Target, the ribosomal silencing factor RsfS from Bacillota: MDELLSIVQKAVDEKKGERPLLYDFRELNPFIDHVVICSAPSVRQTHAIADNIKDRVRENGYEIRAMEGNSESRWVLVDLNSIVVHVFMNEERDHFQLEKLYADLPHEDFSL

Starting binder, a 69-residue minibinder: MEKFLDIMEKLVDIIIGPDPSEEMRRLIEETMDAIDYLRENPDEDPEVQEEIVHGILRKFVAMEAHANQ

This is the structural model for those sequences.
């Protein structure tokens, strides 16, 4: 597994991210290799996951392209260039169902 | 690229509500303009294409924030 993916996987697990999924985007575009979707039961935990991803990737020498969402957001995006992570509050994830949108892409369970 | 843009258009349709605010309409227009630009300019500088691709993904989070207002 790619080092950056492994860092993201561990960071999500440390903060109890739920139902993490890894989608392969390489056939869709030349820039983003993977998209990760995970969720949490509260806004606070949603942000804890996103912040942990940021901290772990920076500690390992990787840069953050952008983060979208504030402390009250129910959908936070962490952009790591080749990997984009969506962290949802559970209700928001169930509402938008990005999984159905991406269903035809290769994907796998991203749990440890 | 074309499949990526098709998926992004579908996501716009999912996020837009039945009665979008003025700010939501602006965000949708900006997102659709970015999608259209990539479709119409396949020979654009890869660094410019990359910035636009990442920008489209980030705009969905902004749209969701307005949809919940």
């Amino acid at each position: 597994m790619d080092e950056l993916l492994s860092i993201v996987q561990k960071a999500v697990d440390e903060k109890k991210g739920e139902r993490p999924l890894l989608y392969d985007f390489r056939e869709l575009n030349p820039f983003i290799d993977h998209v990760v979707i995970c969720s949490a039961p509260s806004v606070r935990q949603t942000h804890a996951i996103a912040d942990n991803i940021k901290d772990r990737v920076r500690e390992n020498g990787y840069e953050i392209r952008a983060m979208e969402g504030n402390s009250e957001s129910r959908w936070v995006l962490v952009d790591l260039n080749s990997i984009v992570v969506h962290v949802f509050m559970n209700e928001e994830r169930d509402h938008f169902q990005l999984e159905k949108l991406y269903a035809d892409l290769p994907h796998e369970d991203f749990s440890l | 690229m074309e499949k990526f843009l098709d998926i992004m258009e579908k996501l716009v349709d999912i996020i837009i509500g039945p009665d979008p605010s003025e700010e939501m309409r602006r965000l949708i227009e900006e997102t659709m303009d970015a999608i259209d630009y990539l479709r119409e300019n396949p020979d654009e500088d890869p660094e410019v294409q990359e910035e636009i691709v990442h920008g489209i993904l980030r705009k969905f989070v902004a749209m969701e924030a307005h949809a919940n207002q």

The site spans a strand surface and nearby helices and loops. Binder helix 1 lies against target F25, L28, F96, L101 and Y102. Helix 3 runs from target F31 across R65, D79 and E68 to W75 and R74. Structures and binding outcomes are all computer predictions, not measurements. Mutations always refer to the binder, and the starting design is the first lead.

## Variant 1

Evaluated G17→E/H54→R. This binder is predicted to bind more strongly than the starting design. In helix 3, H54 hydrogen-bonds to target D79. Arginine makes a salt bridge there and hydrogen-bonds to the backbone of target F31 and N81, which plausibly outweighs its closeness to the target's positive R65. Loop position 17 makes no lasting contact, though its contribution is not isolated. Both mutations carry forward.

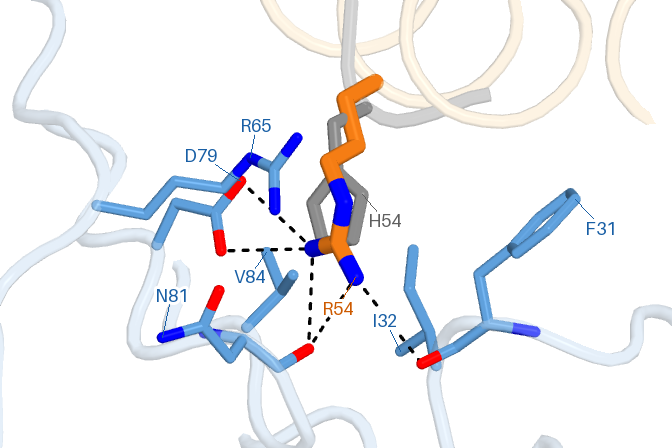
H54→R beside target F31, R65, D79 and N81, with the old side chain gray, the new one orange and target residues blue. In every panel, a dashed line is a polar contact in that particular model; a bond that most other predictions lack is treated as absent in the text.

## Variant 2

Entry for R54→Q/L57→F. Predicted verdict: a severely impaired binder. Glutamine keeps the backbone hydrogen bond to target N81 but loses the one to F31 and the D79 salt bridge. Nearby, phenylalanine packs against target I32, L77, V84 and H86, where leucine made only glancing contact. The added packing may not repay the lost polar bonds, or may itself crowd the interface.

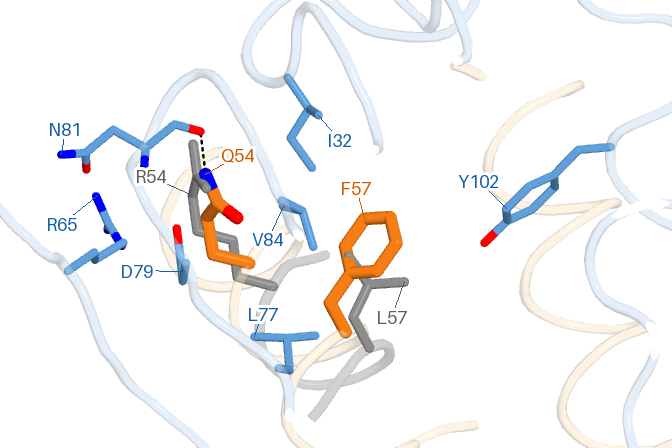
R54→Q/L57→F with target I32, R65, L77, D79, N81 and V84.

## Variant 3

Entry — M1→D/L11→F: a large predicted regression from the current lead. The N-terminal residue loses its backbone hydrogen bond to target L28. In helix 1, L11 rests on target L98 and L101, and phenylalanine also reaches W75 and F96. Binder I7 slips off target L28, so the ring may be displacing its helix.

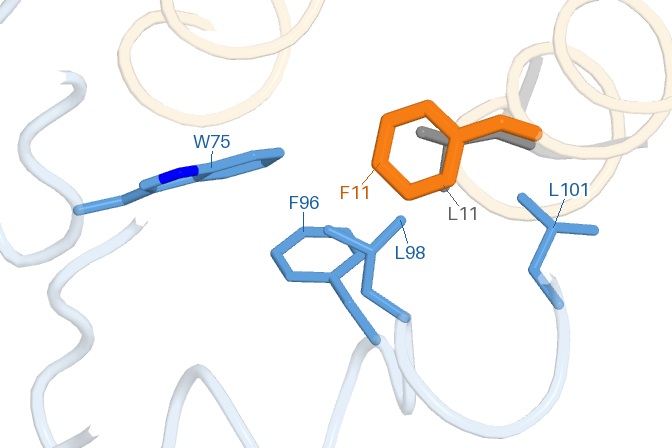
L11→F among target W75, F96, L98 and L101.

## Variant 4

Here I7→W/L57→I sharply lowers predicted binding. Tryptophan keeps the helix 1 contacts with target L28 and Y102 and adds L101 and L105, while binder L11 loses L101. Isoleucine at 57 settles against target L77. The large ring perhaps gains its contacts at a neighbour's expense.

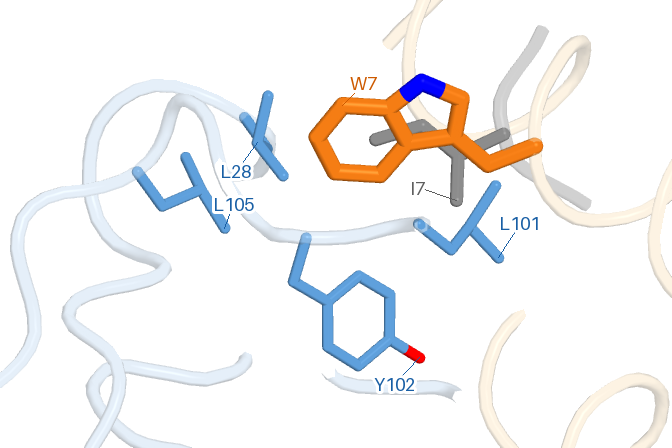
I7→W with target L28, L101, Y102 and L105.

## Variant 5

I'd call I14→F/P20→D a predicted winner over the current lead. Position 14, in helix 1, moves from target L101 to H95 and F96, whose rings offer phenylalanine aromatic partners. Binder N68 gains a hydrogen bond to target R74, while K10 leaves target L101. Loop position 20 has no stable contact, so the aromatic packing is the likelier, though unisolated, cause. This variant becomes the lead.

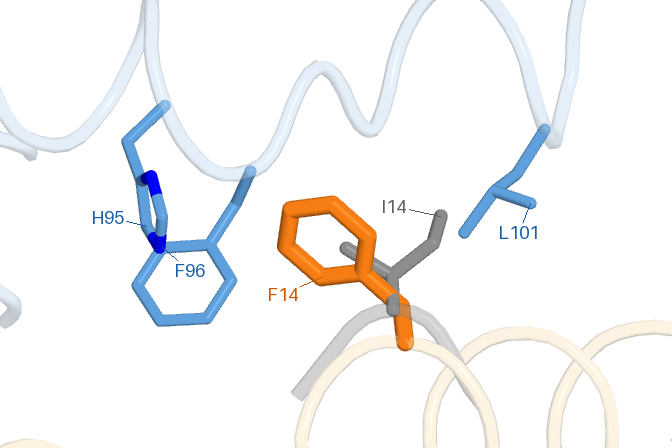
I14→F with target H95, F96 and L101.

## Variant 6

Evaluated R26→E/F60→I. This binder is expected to bind more weakly than the current lead. Position 60, in helix 3, touches target W75 either way, but isoleucine probably covers the flat indole less well than phenylalanine. The charge reversal at 26, in helix 2, involves no persistent target contact but could still contribute.

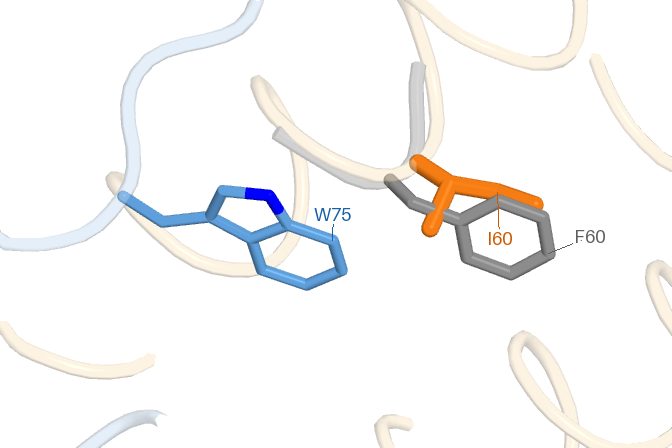
F60→I against target W75.

## Variant 7

Entry for E50→D/F60→Q. Predicted verdict: a badly impaired binder. In helix 3, the shorter aspartate retains both the salt bridge to target R65 and the packing against F31. Glutamine only grazes target W75, and binder E64 and N68 lose contacts with target R74. Losing the hydrophobic partner for W75 seems the more likely cost.

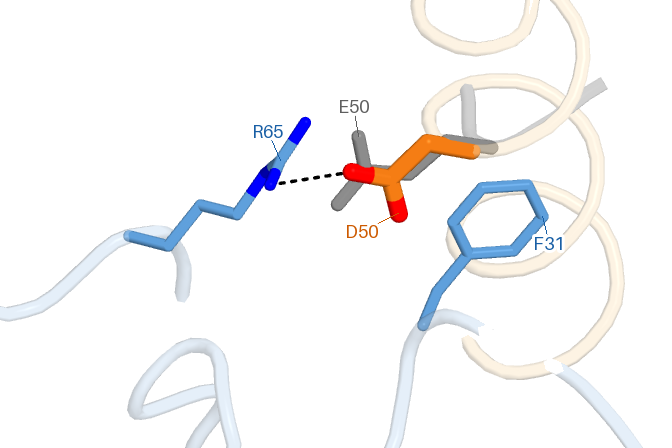
E50→D beside target F31 and R65.

## Variant 8

Entry — E50→M/F60→I: a steep predicted regression from the current lead. Methionine still touches target F31 but cannot form the R65 salt bridge, and isoleucine again meets W75. The same F60→I cost less alongside R26→E, which suggests that the acid at 50 matters.

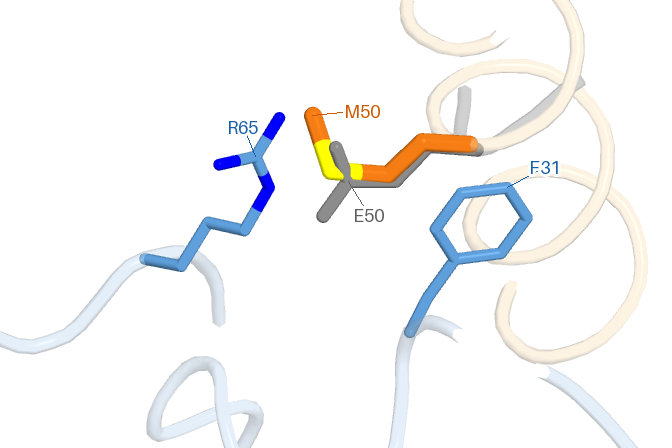
E50→M beside target F31 and R65.

## Variant 9

Here L11→Y/E50→A greatly lowers predicted binding. Alanine keeps contact with target F31 but gives up the R65 salt bridge. Tyrosine occupies leucine's place on target L98 and L101, while binder F4 loses target F25 and binder F14 loses H95 and F96. A ring at 11 again appears to unsettle helix 1, although either mutation could dominate.

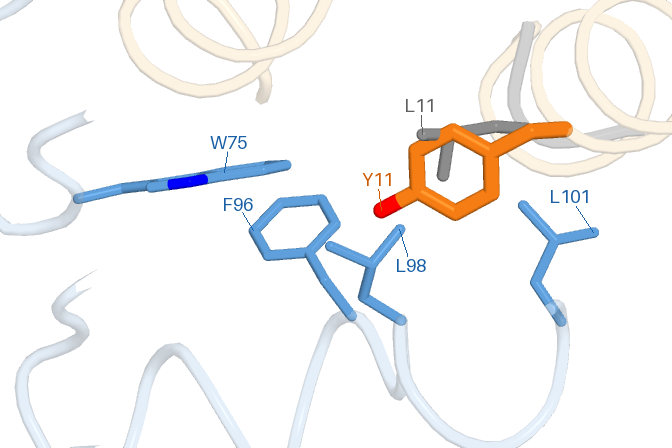
L11→Y among target W75, F96, L98 and L101.

## Variant 10

I'd call I7→F/A62→S a predicted loser against the current lead. Phenylalanine keeps target L28, L101 and Y102 and adds L105, but binder L11 loses L101, just as with tryptophan at 7. In helix 3, serine hydrogen-bonds to target E68, which alanine only brushed. That bond may not offset crowding in helix 1.

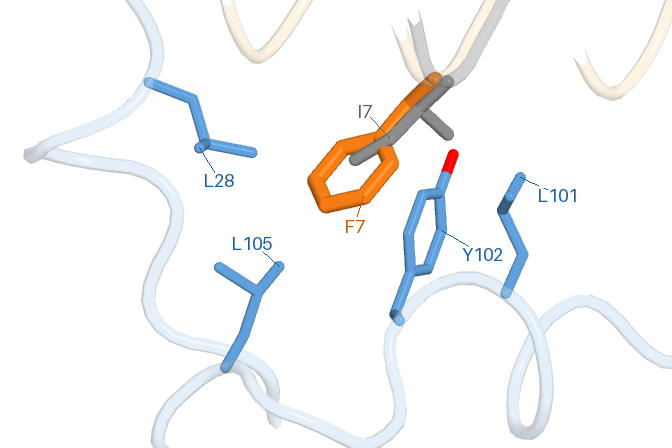
I7→F with target L28, L101, Y102 and L105.

## Variant 11

Evaluated M8→Q/Q49→K. This binder is predicted to bind more strongly than the current lead. Position 8, in helix 1, gives up its contact with target Y102, and lysine at 49, in helix 3, lies against target F31 as glutamine did. The contacts do not explain the gain. Both mutations pass into the new lead.

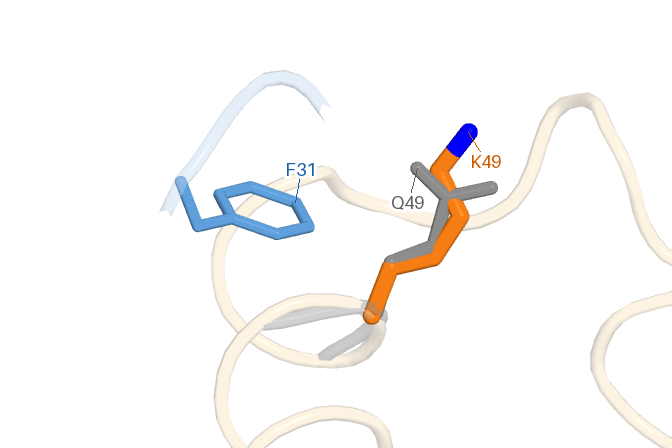
Q49→K against target F31.

## Variant 12

Entry for I7→E/F14→P. Predicted verdict: a heavily impaired binder. Glutamate loses target L28 and Y102, keeping only L101, and brings a charge to a hydrophobic patch. Proline keeps target F96 but loses H95, and with no backbone NH it may also distort helix 1.

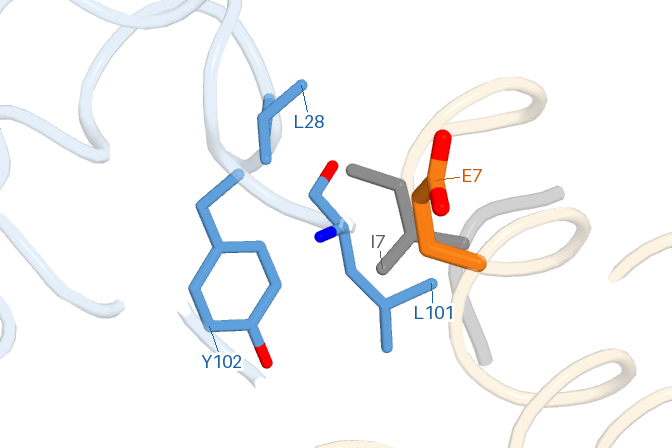
I7→E with target L28, L101 and Y102.

## Variant 13

Entry — F4→G/E50→R: a major predicted regression from the current lead. The variant has no reliably modelled binding position, so its contacts are unknown. Glycine removes the helix 1 ring that lay against target F25 and L28. Arginine replaces the acid paired with target R65 and would presumably repel it.

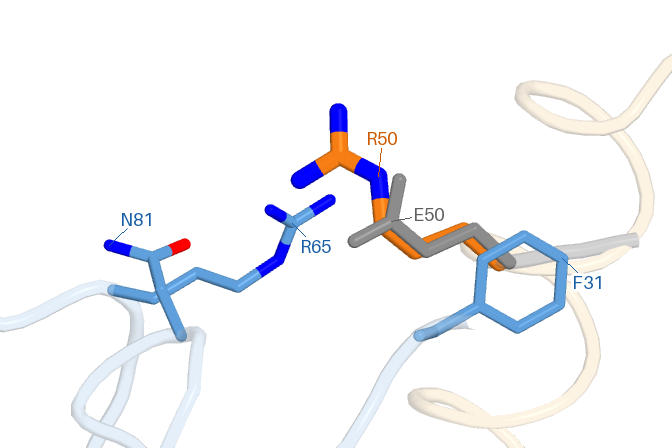
E50→R near target F31, R65 and N81, with the variant laid onto the earlier design's pose.

## Variant 14

Here K3→W/F4→W lowers predicted binding by a wide margin. At the start of helix 1, position 3 keeps target L28 and adds D104 and L105. Position 4 keeps target F25 and L28 and adds N29. Contacts are only gained, so they leave the drop unexplained.

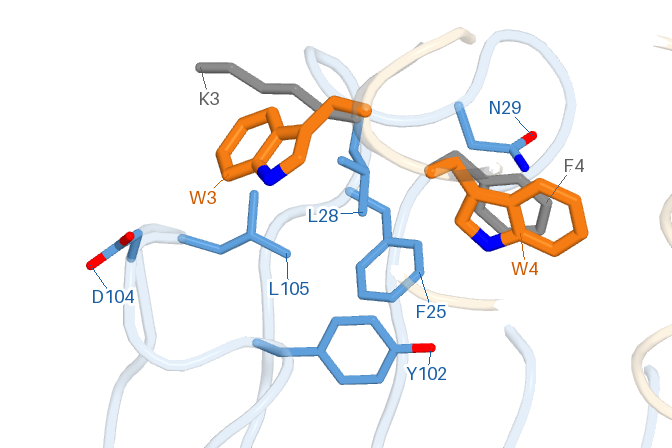
K3→W/F4→W with target F25, L28, N29, Y102, D104 and L105.

## Variant 15

I'd call L11→F/E64→K a heavy predicted loser against the current lead. Lysine in helix 3 removes the like-charge pairing with target E92 and keeps W75 and F96, but loses contact with the positive R74. Phenylalanine at 11 again extends to target W75 and F96, and binder F60 loses W75, perhaps because the two rings compete for space.

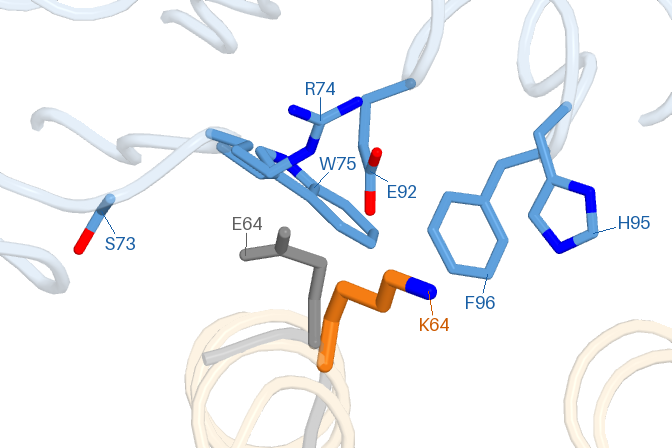
E64→K with target R74, W75, E92 and F96.

## Variant 16

Evaluated F60→Y/A62→G. This binder is expected to bind far more weakly than the current lead. Tyrosine still meets target W75, while glycine loses alanine's light touch on E68. Binder I7, V61 and E64 lose target L101, L77 and R74, respectively. The added hydroxyl may fit poorly, or glycine may loosen helix 3.

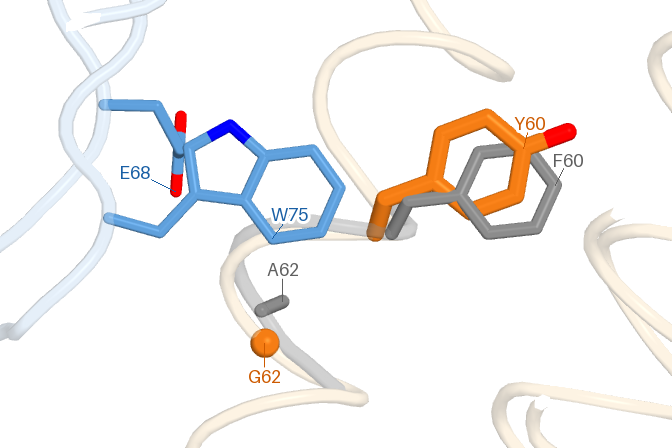
F60→Y/A62→G with target E68 and W75.

## What the target wants

The best design is variant 11, which carries M8→Q/I14→F/G17→E/P20→D/Q49→K/H54→R. It is predicted to bind far better than the start, and its interface is modelled with confidence.

Final binder: MEKFLDIQEKLVDFIIEPDDSEEMRRLIEETMDAIDYLRENPDEDPEVKEEIVRGILRKFVAMEAHANQ

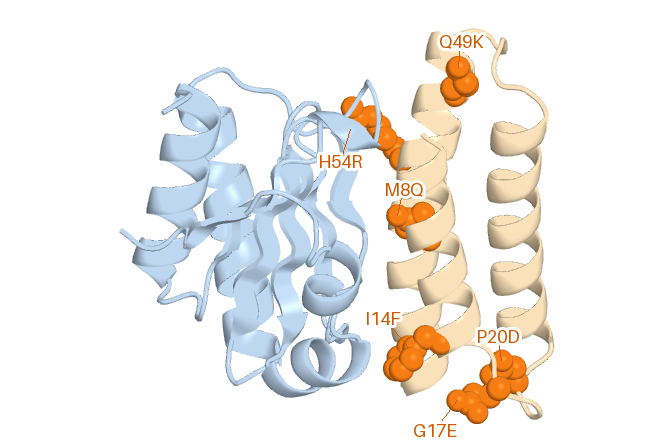
The final complex, with the target pale blue, the binder pale orange and the side chains that differ from the start as orange spheres.

Every variant pairs two mutations, so preferences at single positions are inferences. Along helix 1, the predictions favor a closely fitted hydrophobic face: phenylalanine at 4 for target F25 and L28, isoleucine at 7 for L28, L101 and Y102, leucine at 11 for L98 and L101, and phenylalanine at 14 for H95 and F96.

Along helix 3, they favor complementary charges, with glutamate at 50 for target R65 and arginine at 54 for D79 and the nearby backbone. Phenylalanine at 60 suits target W75, and the lead also keeps V61 and E64 against that ring.

The predictions argue against aromatic rings at 7 or 11, charge at 7, losing the acid at 50, replacing F60, and putting glycine or proline into the contact helices. Bulkier side chains often touch more of this target while predicted binding falls, so fit appears to matter more than size.